Q: What surface does the binder cover on this target, a bacterial HTH merR-type domain-containing protein? Here are the two chains.

Target: MDFTSFEAERTADAHSSRSGESAFFTIGDLAREFGVTLRALRFYEDKGLLAPRREGLTRLYSAAERDRLAIILKGKKLGFTLAEIKAMVALREGSAVPAGGLALTREKCAEQLALLEQQKVEIEEAIGELRQMVAAFAARPAA

Starting minibinder: SIARLANDPEFIRGMARILKEAFGSTEAAKAFLEEIEKRDDDYGMLANELLQQLDYEEAMERRRQ

A model of the two together, with the target as the first chain:
Amino acid sequence: MDFTSFEAERTADAHSSRSGESAFFTIGDLAREFGVTLRALRFYEDKGLLAPRREGLTRLYSAAERDRLAIILKGKKLGFTLAEIKAMVALREGSAVPAGGLALTREKCAEQLALLEQQKVEIEEAIGELRQMVAAFAARPAA
Amino acid sequence: SIARLANDPEFIRGMARILKEAFGSTEAAKAFLEEIEKRDDDYGMLANELLQQLDYEEAMERRRQ
Repeated sequence: MDFTSFEAERTADAHSSRSGESAFFTIGDLAREFGVTLRALRFYEDKGLLAPRREGLTRLYSAAERDRLAIILKGKKLGFTLAEIKAMVALREGSAVPAGGLALTREKCAEQLALLEQQKVEIEEAIGELRQMVAAFAARPAA
Repeated sequence: SIARLANDPEFIRGMARILKEAFGSTEAAKAFLEEIEKRDDDYGMLANELLQQLDYEEAMERRRQ
């Protein structure tokens, strides 16, 4: 019943598709690769975070758009605001960043890193204390 | 923050349930959320997450029926 390692391997295999020229992805390709819904992808397009090319009724996403989605999802997972995610995308691609967005993103990233590092230290300290308590109880005469 | 709540699966599932009950139907809850989704801020992002959850629950309900 350990399906997670199987899913990870299948995702990695799909991600390492042929290195063909000008790789393009459909909306379904991205939804499947990243485990996101079509509604999420439409939302990112509506907010200007993704800009697929239209060919008839089909949205075609370039490799750059795929990379943009990866940045969006990472920023979301780390708890950044929509405005900060927009700035992260612009910064990573060297695009023009909205006024004030670049400085805010750099400062926010540094703040978020420090917060996460502090949380990591606190969790490790709490784990260490609990290990000591468990060991102490195991060494005591029966209560 | 609203952005962290939008990334919290338990909050999203709970809020989706509350909204369905408050509005009396999935359709009514989605209509409300679709108006909020138009916002270009974290509330729009949260509404989008809630809509995705409602879509998922509808799909699961159809498979059971």

A: The site spans mainly two stretches of helix and loop on the target, Thr37 to Lys47 and Lys76 to Lys86. It mixes positively charged side chains with the hydrophobic Phe43, Leu82 and Ile85. All structures and binding changes here are computed, reflecting how a predictive model rates each variant's interface, and none is measured. Each trial mutates the reference, the best binder so far.

Q: What does histidine in place of Asp42 do?

A: Asp42, in the binder's fourth helix, has no known partners, because the starting design cannot be placed reliably on the target. The predicted effect is negative. The variant's position is also uncertain, so contacts offer no explanation.

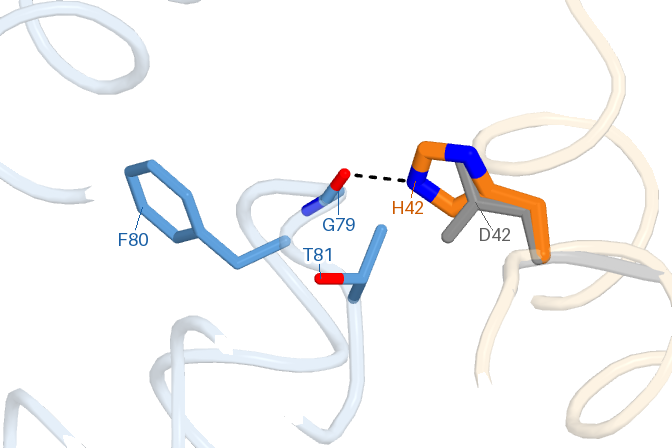
Histidine in place of Asp42 near target Gly79, Phe80 and Thr81, with old side chains gray, new ones orange and target residues blue. Only one of the repeated predictions is pictured each time, with dashes for its possible hydrogen bonds; the text follows the consensus of the predictions, so the two can differ.

Q: How about valine in place of Ala3, with proline in place of Asp55?

A: These sit in the first and fourth helices, with no established contacts. The pair has a negative predicted effect. No dependable pose emerges. Proline may disturb the helix, but the two mutations cannot be separated.

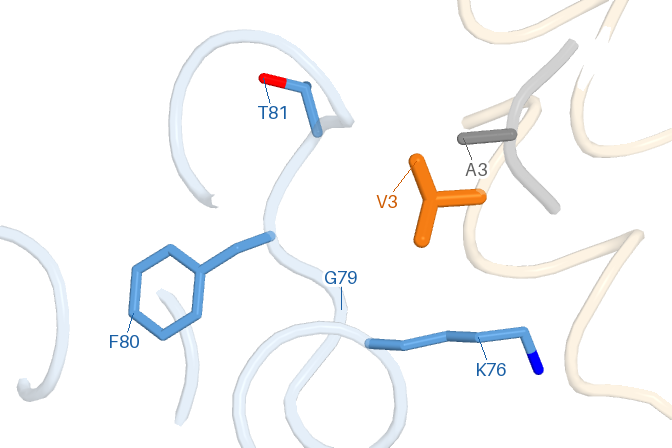
Valine in place of Ala3, with target Lys76, Gly79, Phe80 and Thr81.

Q: And glutamate in place of Asp55?

A: Asp55 still has no assignable partner, and the predicted effect is neutral. Glutamate keeps the charge and adds reach, but the binder remains unsettled and the reference stays.

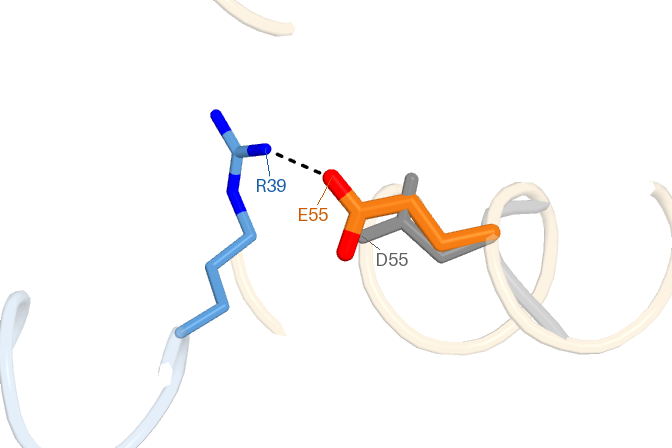
Glutamate in place of Asp55, with target Arg39.

Q: What about glutamine in place of Glu37 and arginine in place of Lys38?

A: Both belong to the third helix, their partners unknown. Together their predicted effect is negative. The placement stays doubtful, though losing an acid could be unhelpful against a positively charged site.

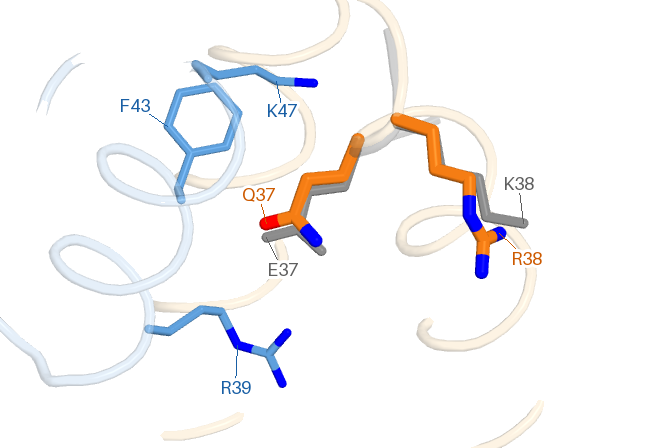
Glutamine in place of Glu37 and arginine in place of Lys38, with target Arg39, Phe43 and Lys47.

Q: Suppose the only mutation is serine in place of Glu37?

A: Glu37 again has no defined contacts, and the predicted effect is negative. Both replacements remove its charge, which suggests the acid matters, although no reliable pose supports that inference.

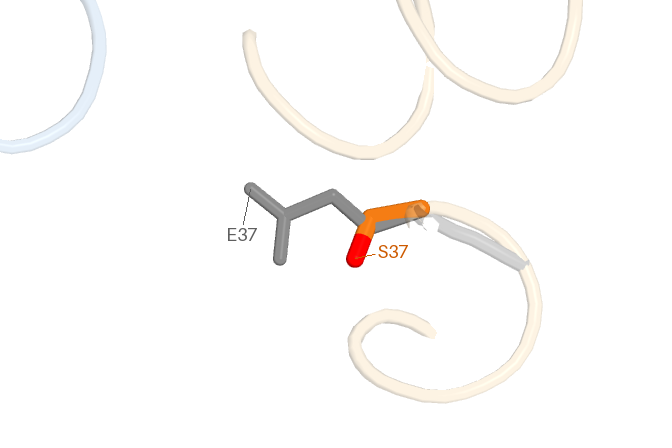
Serine in place of Glu37, with no target residue close enough to draw.

Q: What happens with tryptophan in place of Asn7?

A: Asn7 is in the first helix, with no known partner. The predicted effect is essentially nil. The large ring does not settle the binder, and it is not kept.

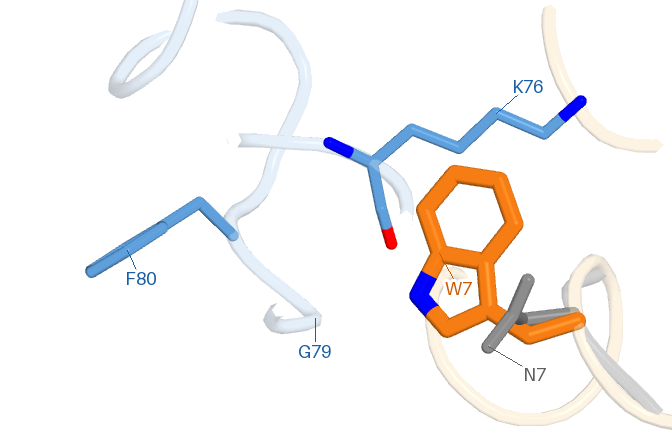
Tryptophan in place of Asn7, with target Lys76, Gly79 and Phe80.

Q: And glutamine in place of Asn48, plus tryptophan in place of Glu49?

A: Neither of these fourth-helix neighbors has identifiable contacts. The prediction is for a negative effect. With the pose still unresolved, the cause is unclear, and the starting design remains the reference.

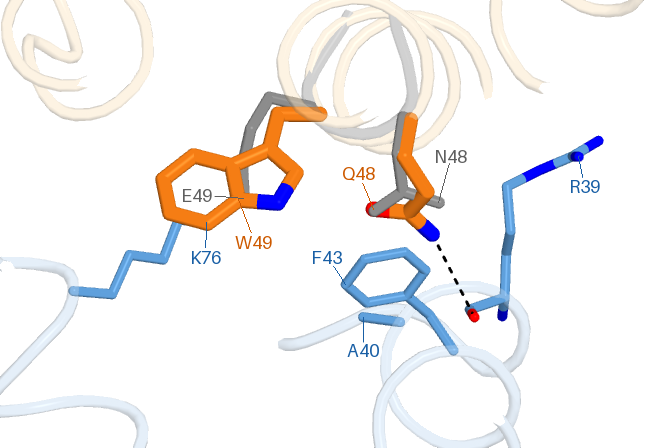
Glutamine in place of Asn48 and tryptophan in place of Glu49, with target Arg39, Ala40, Phe43 and Lys76.

Q: What comes of glutamine in place of Arg4, proline in place of Glu35, glutamate in place of Asp55 and alanine in place of Arg63?

A: The old residues, in the first, third and fourth helices, have no established partners. The predicted effect is positive, and all four mutations enter the reference. The binder now has a credible pose. Gln4 rests against target Leu115 and Leu116, Glu55 forms a salt bridge with target Arg39, and Pro35 and Ala63 make no consistent contact. Removing two arginines may suit the positive surface, but no single mutation earns the credit, and Glu55 alone was neutral.

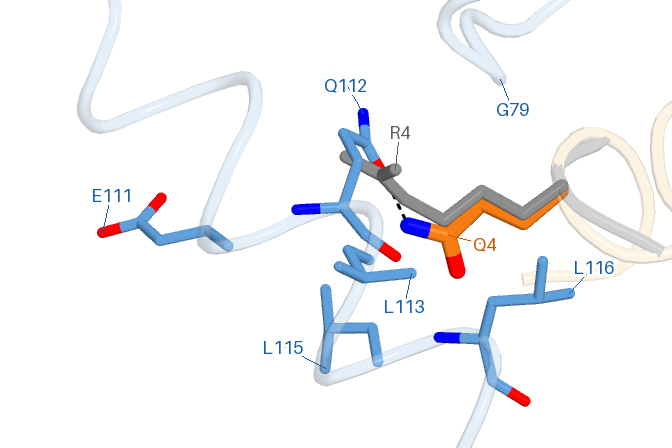
Glutamine in place of Arg4, with target residues including Gln112, Leu115 and Leu116.

Q: What about valine in place of Ile2, glutamate in place of Arg39, threonine in place of Asp40 and serine in place of Asp41?

A: Ile2, in the first helix, has no regular target contact. In the binder's loop, the backbone of its own Arg39 hydrogen-bonds to target Lys47, Asp40 pairs with target Lys86, and Asp41 grazes target Leu82. The predicted effect is negative. The pose becomes uncertain, perhaps because the Asp40 salt bridge is gone, though any of the four could contribute.

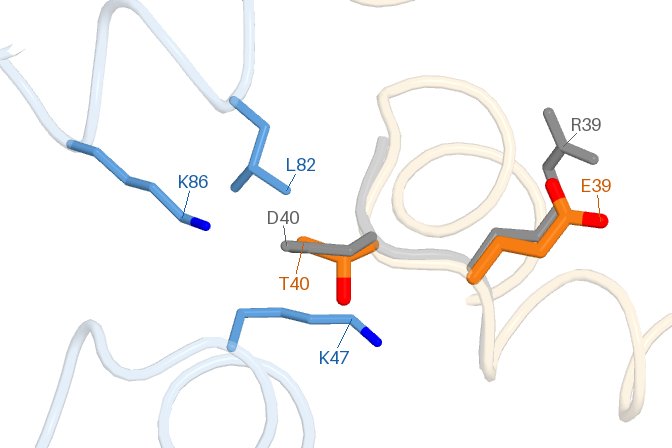
Threonine in place of Asp40 and glutamate in place of binder Arg39, with target Lys47, Leu82 and Lys86.

Q: And glutamine in place of Ile18, with aspartate in place of Tyr43?

A: Neither old residue, in the second and fourth helices respectively, touches the target consistently. A positive effect is predicted, and both mutations carry forward. The new residues make no lasting contact either, so the gain has no direct explanation. The added negative charge might help from a distance.

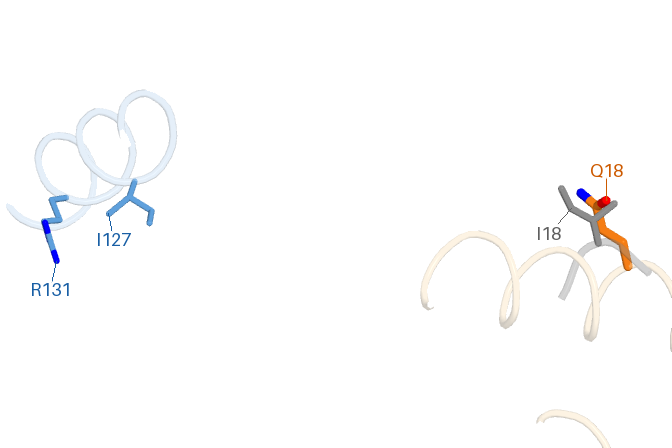
Glutamine in place of Ile18, with target Ile127 and Arg131.

Q: What does methionine in place of Lys30 do?

A: Lys30, in the third helix, holds its positive charge near target Arg39. The predicted effect is positive, and Met30 joins the reference. It only brushes that arginine, so the benefit probably comes from relieving repulsion more than from new packing.

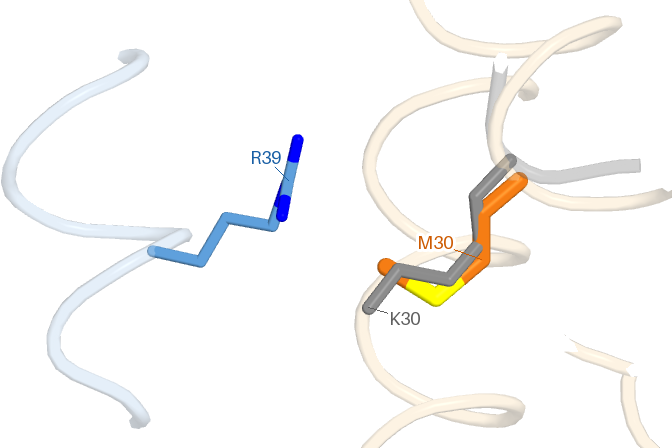
Methionine in place of Lys30, with target Arg39.

Q: How about aspartate in place of Ala6 and isoleucine in place of Asn48?

A: Ala6, in the first helix, lightly touches target Lys76. Asn48 hydrogen-bonds to the backbone of target Arg39 and lies against target Phe43. The predicted effect is strongly negative. The binder loses its defined placement. Isoleucine's side chain cannot make that hydrogen bond, a plausible cause, but Asp6 may share the blame.

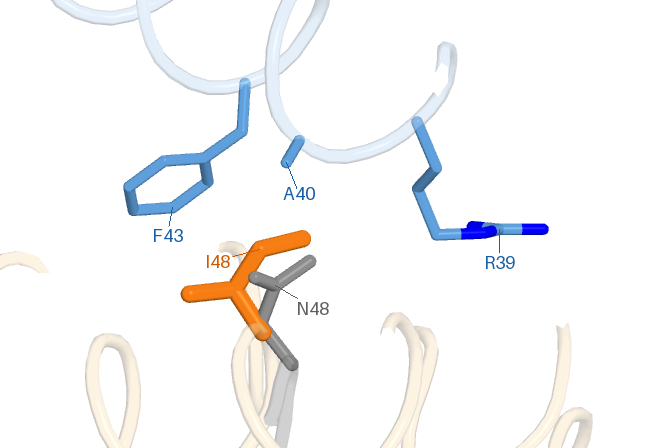
Isoleucine in place of Asn48, with target Arg39, Ala40 and Phe43.

Q: And leucine in place of Ala3, with glutamine in place of Glu49?

A: Ala3 nestles against target Thr81, while Glu49 makes a salt bridge with target Lys76. Here the predicted effect is large and negative. Leu3 touches target Phe80 as well as Thr81, and Gln49 has only a hydrogen bond to Lys76. Binder Asn7 shifts from target Lys77 to Lys76, and Glu55 gains packing on target Arg39. The lost charge pair, the added bulk or both may outweigh the new contacts.

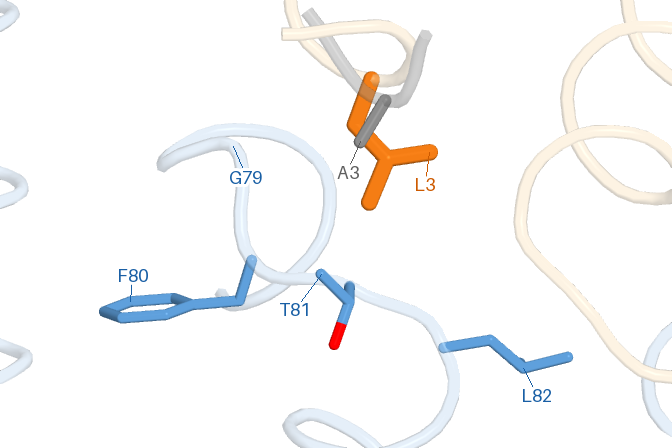
Leucine in place of Ala3, with target Gly79, Phe80, Thr81 and Leu82.

Q: What does tyrosine in place of Glu49 do by itself?

A: Glu49 is the acidic partner of target Lys76. Replacing it has a strongly negative predicted effect. No trustworthy pose remains. This isolates the position, and since glutamine, tryptophan and tyrosine all appear in poorer variants, the missing charge is the likeliest common cause.

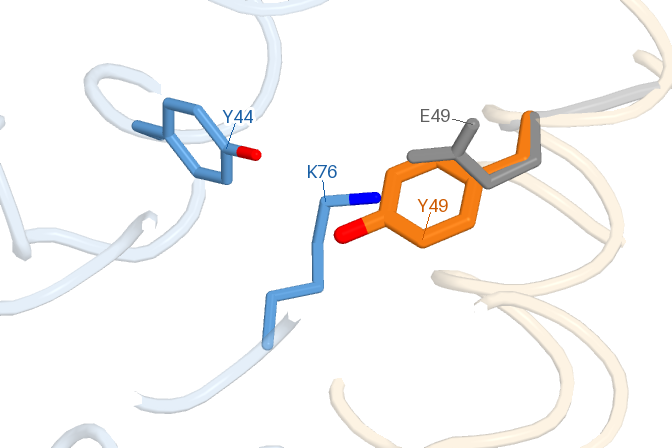
Tyrosine in place of Glu49, with target Tyr44 and Lys76.

Q: What about tyrosine in place of Phe11 and tyrosine in place of Phe32?

A: These rings, in the second and third helices, have no persistent target contact. The predicted effect comes out positive, and both mutations are kept. The tyrosines do not engage the target steadily either, so contacts leave this unexplained. They might act through the binder's own fold.

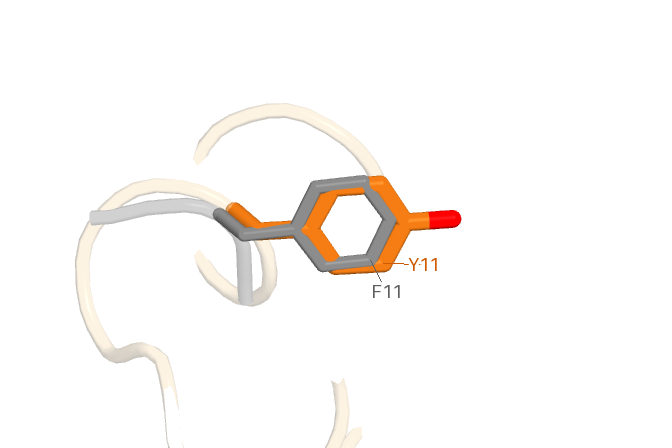
Tyrosine in place of Phe11, with no target residue close enough to draw.

Q: And leucine in place of Ala3, with phenylalanine in place of Gly44?

A: Ala3 sits against target Thr81, and Gly44, in the fourth helix, just reaches target Phe43. The predicted effect is negative by a wide margin. The pose is no longer reliable. Both mutations put bulk where small residues approach the target, so crowding is plausible, though neither is tested alone.

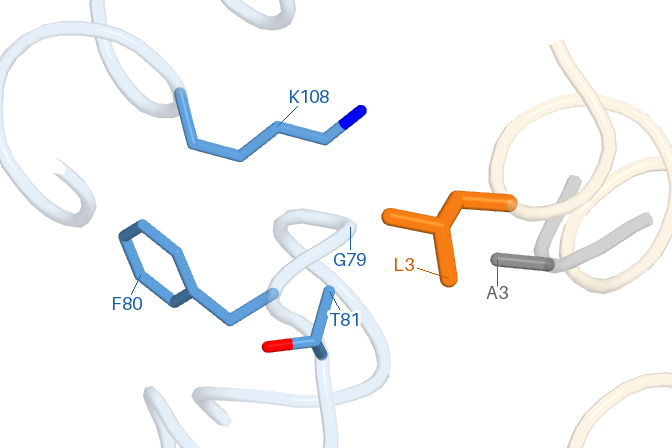
Leucine in place of Ala3, with target Gly79, Phe80, Thr81 and Lys108.

Q: Which design is best overall?

A: It is the reference carrying Gln4, Tyr11, Gln18, Met30, Tyr32, Pro35, Asp43, Glu55 and Ala63. Its predicted binding is far better than the start's, with a confidently modelled interface.

Final binder: SIAQLANDPEYIRGMARQLKEAFGSTEAAMAYLEPIEKRDDDDGMLANELLQQLEYEEAMERARQ

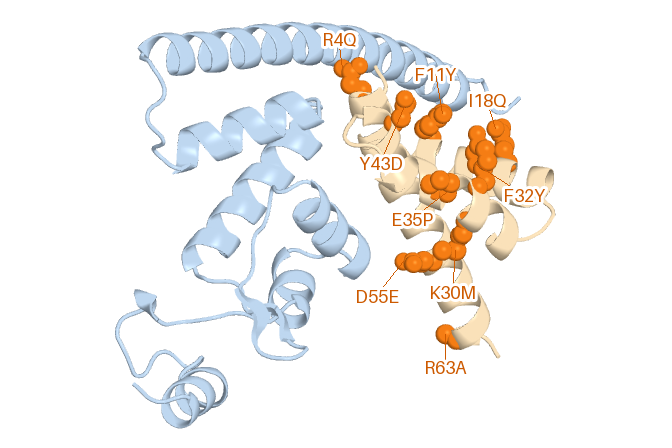
The final complex, with the target pale blue, the binder pale orange and side chains that differ from the start as orange spheres.

Q: What does this target want from a binder?

A: The predictions favor acids facing its positive charges. Binder Glu34, Glu37 and Glu55 pair with target Arg39, Asp40 with target Lys86, and Glu49 with target Lys76, the last having the clearest support from a single mutation.

The modelled interface also uses polar groups for hydrogen bonds. Binder Asn48, Asp42 and Asn7 reach the backbones of target Arg39, Leu82 and Lys77 respectively, and Gln52 bonds to target Thr37. The binder's backbone at positions 37 to 39 holds target Lys47. Hydrophobic packing comes from Met45 on target Phe43 and Leu82, and Leu51 on target Arg39, though neither is varied here.

The predictions argue against a positive charge at binder position 30 and against losing the acid at 49. More tentatively, they favor keeping Glu37, Asp40 and Asn48, and avoiding bulky side chains at positions 3 and 44.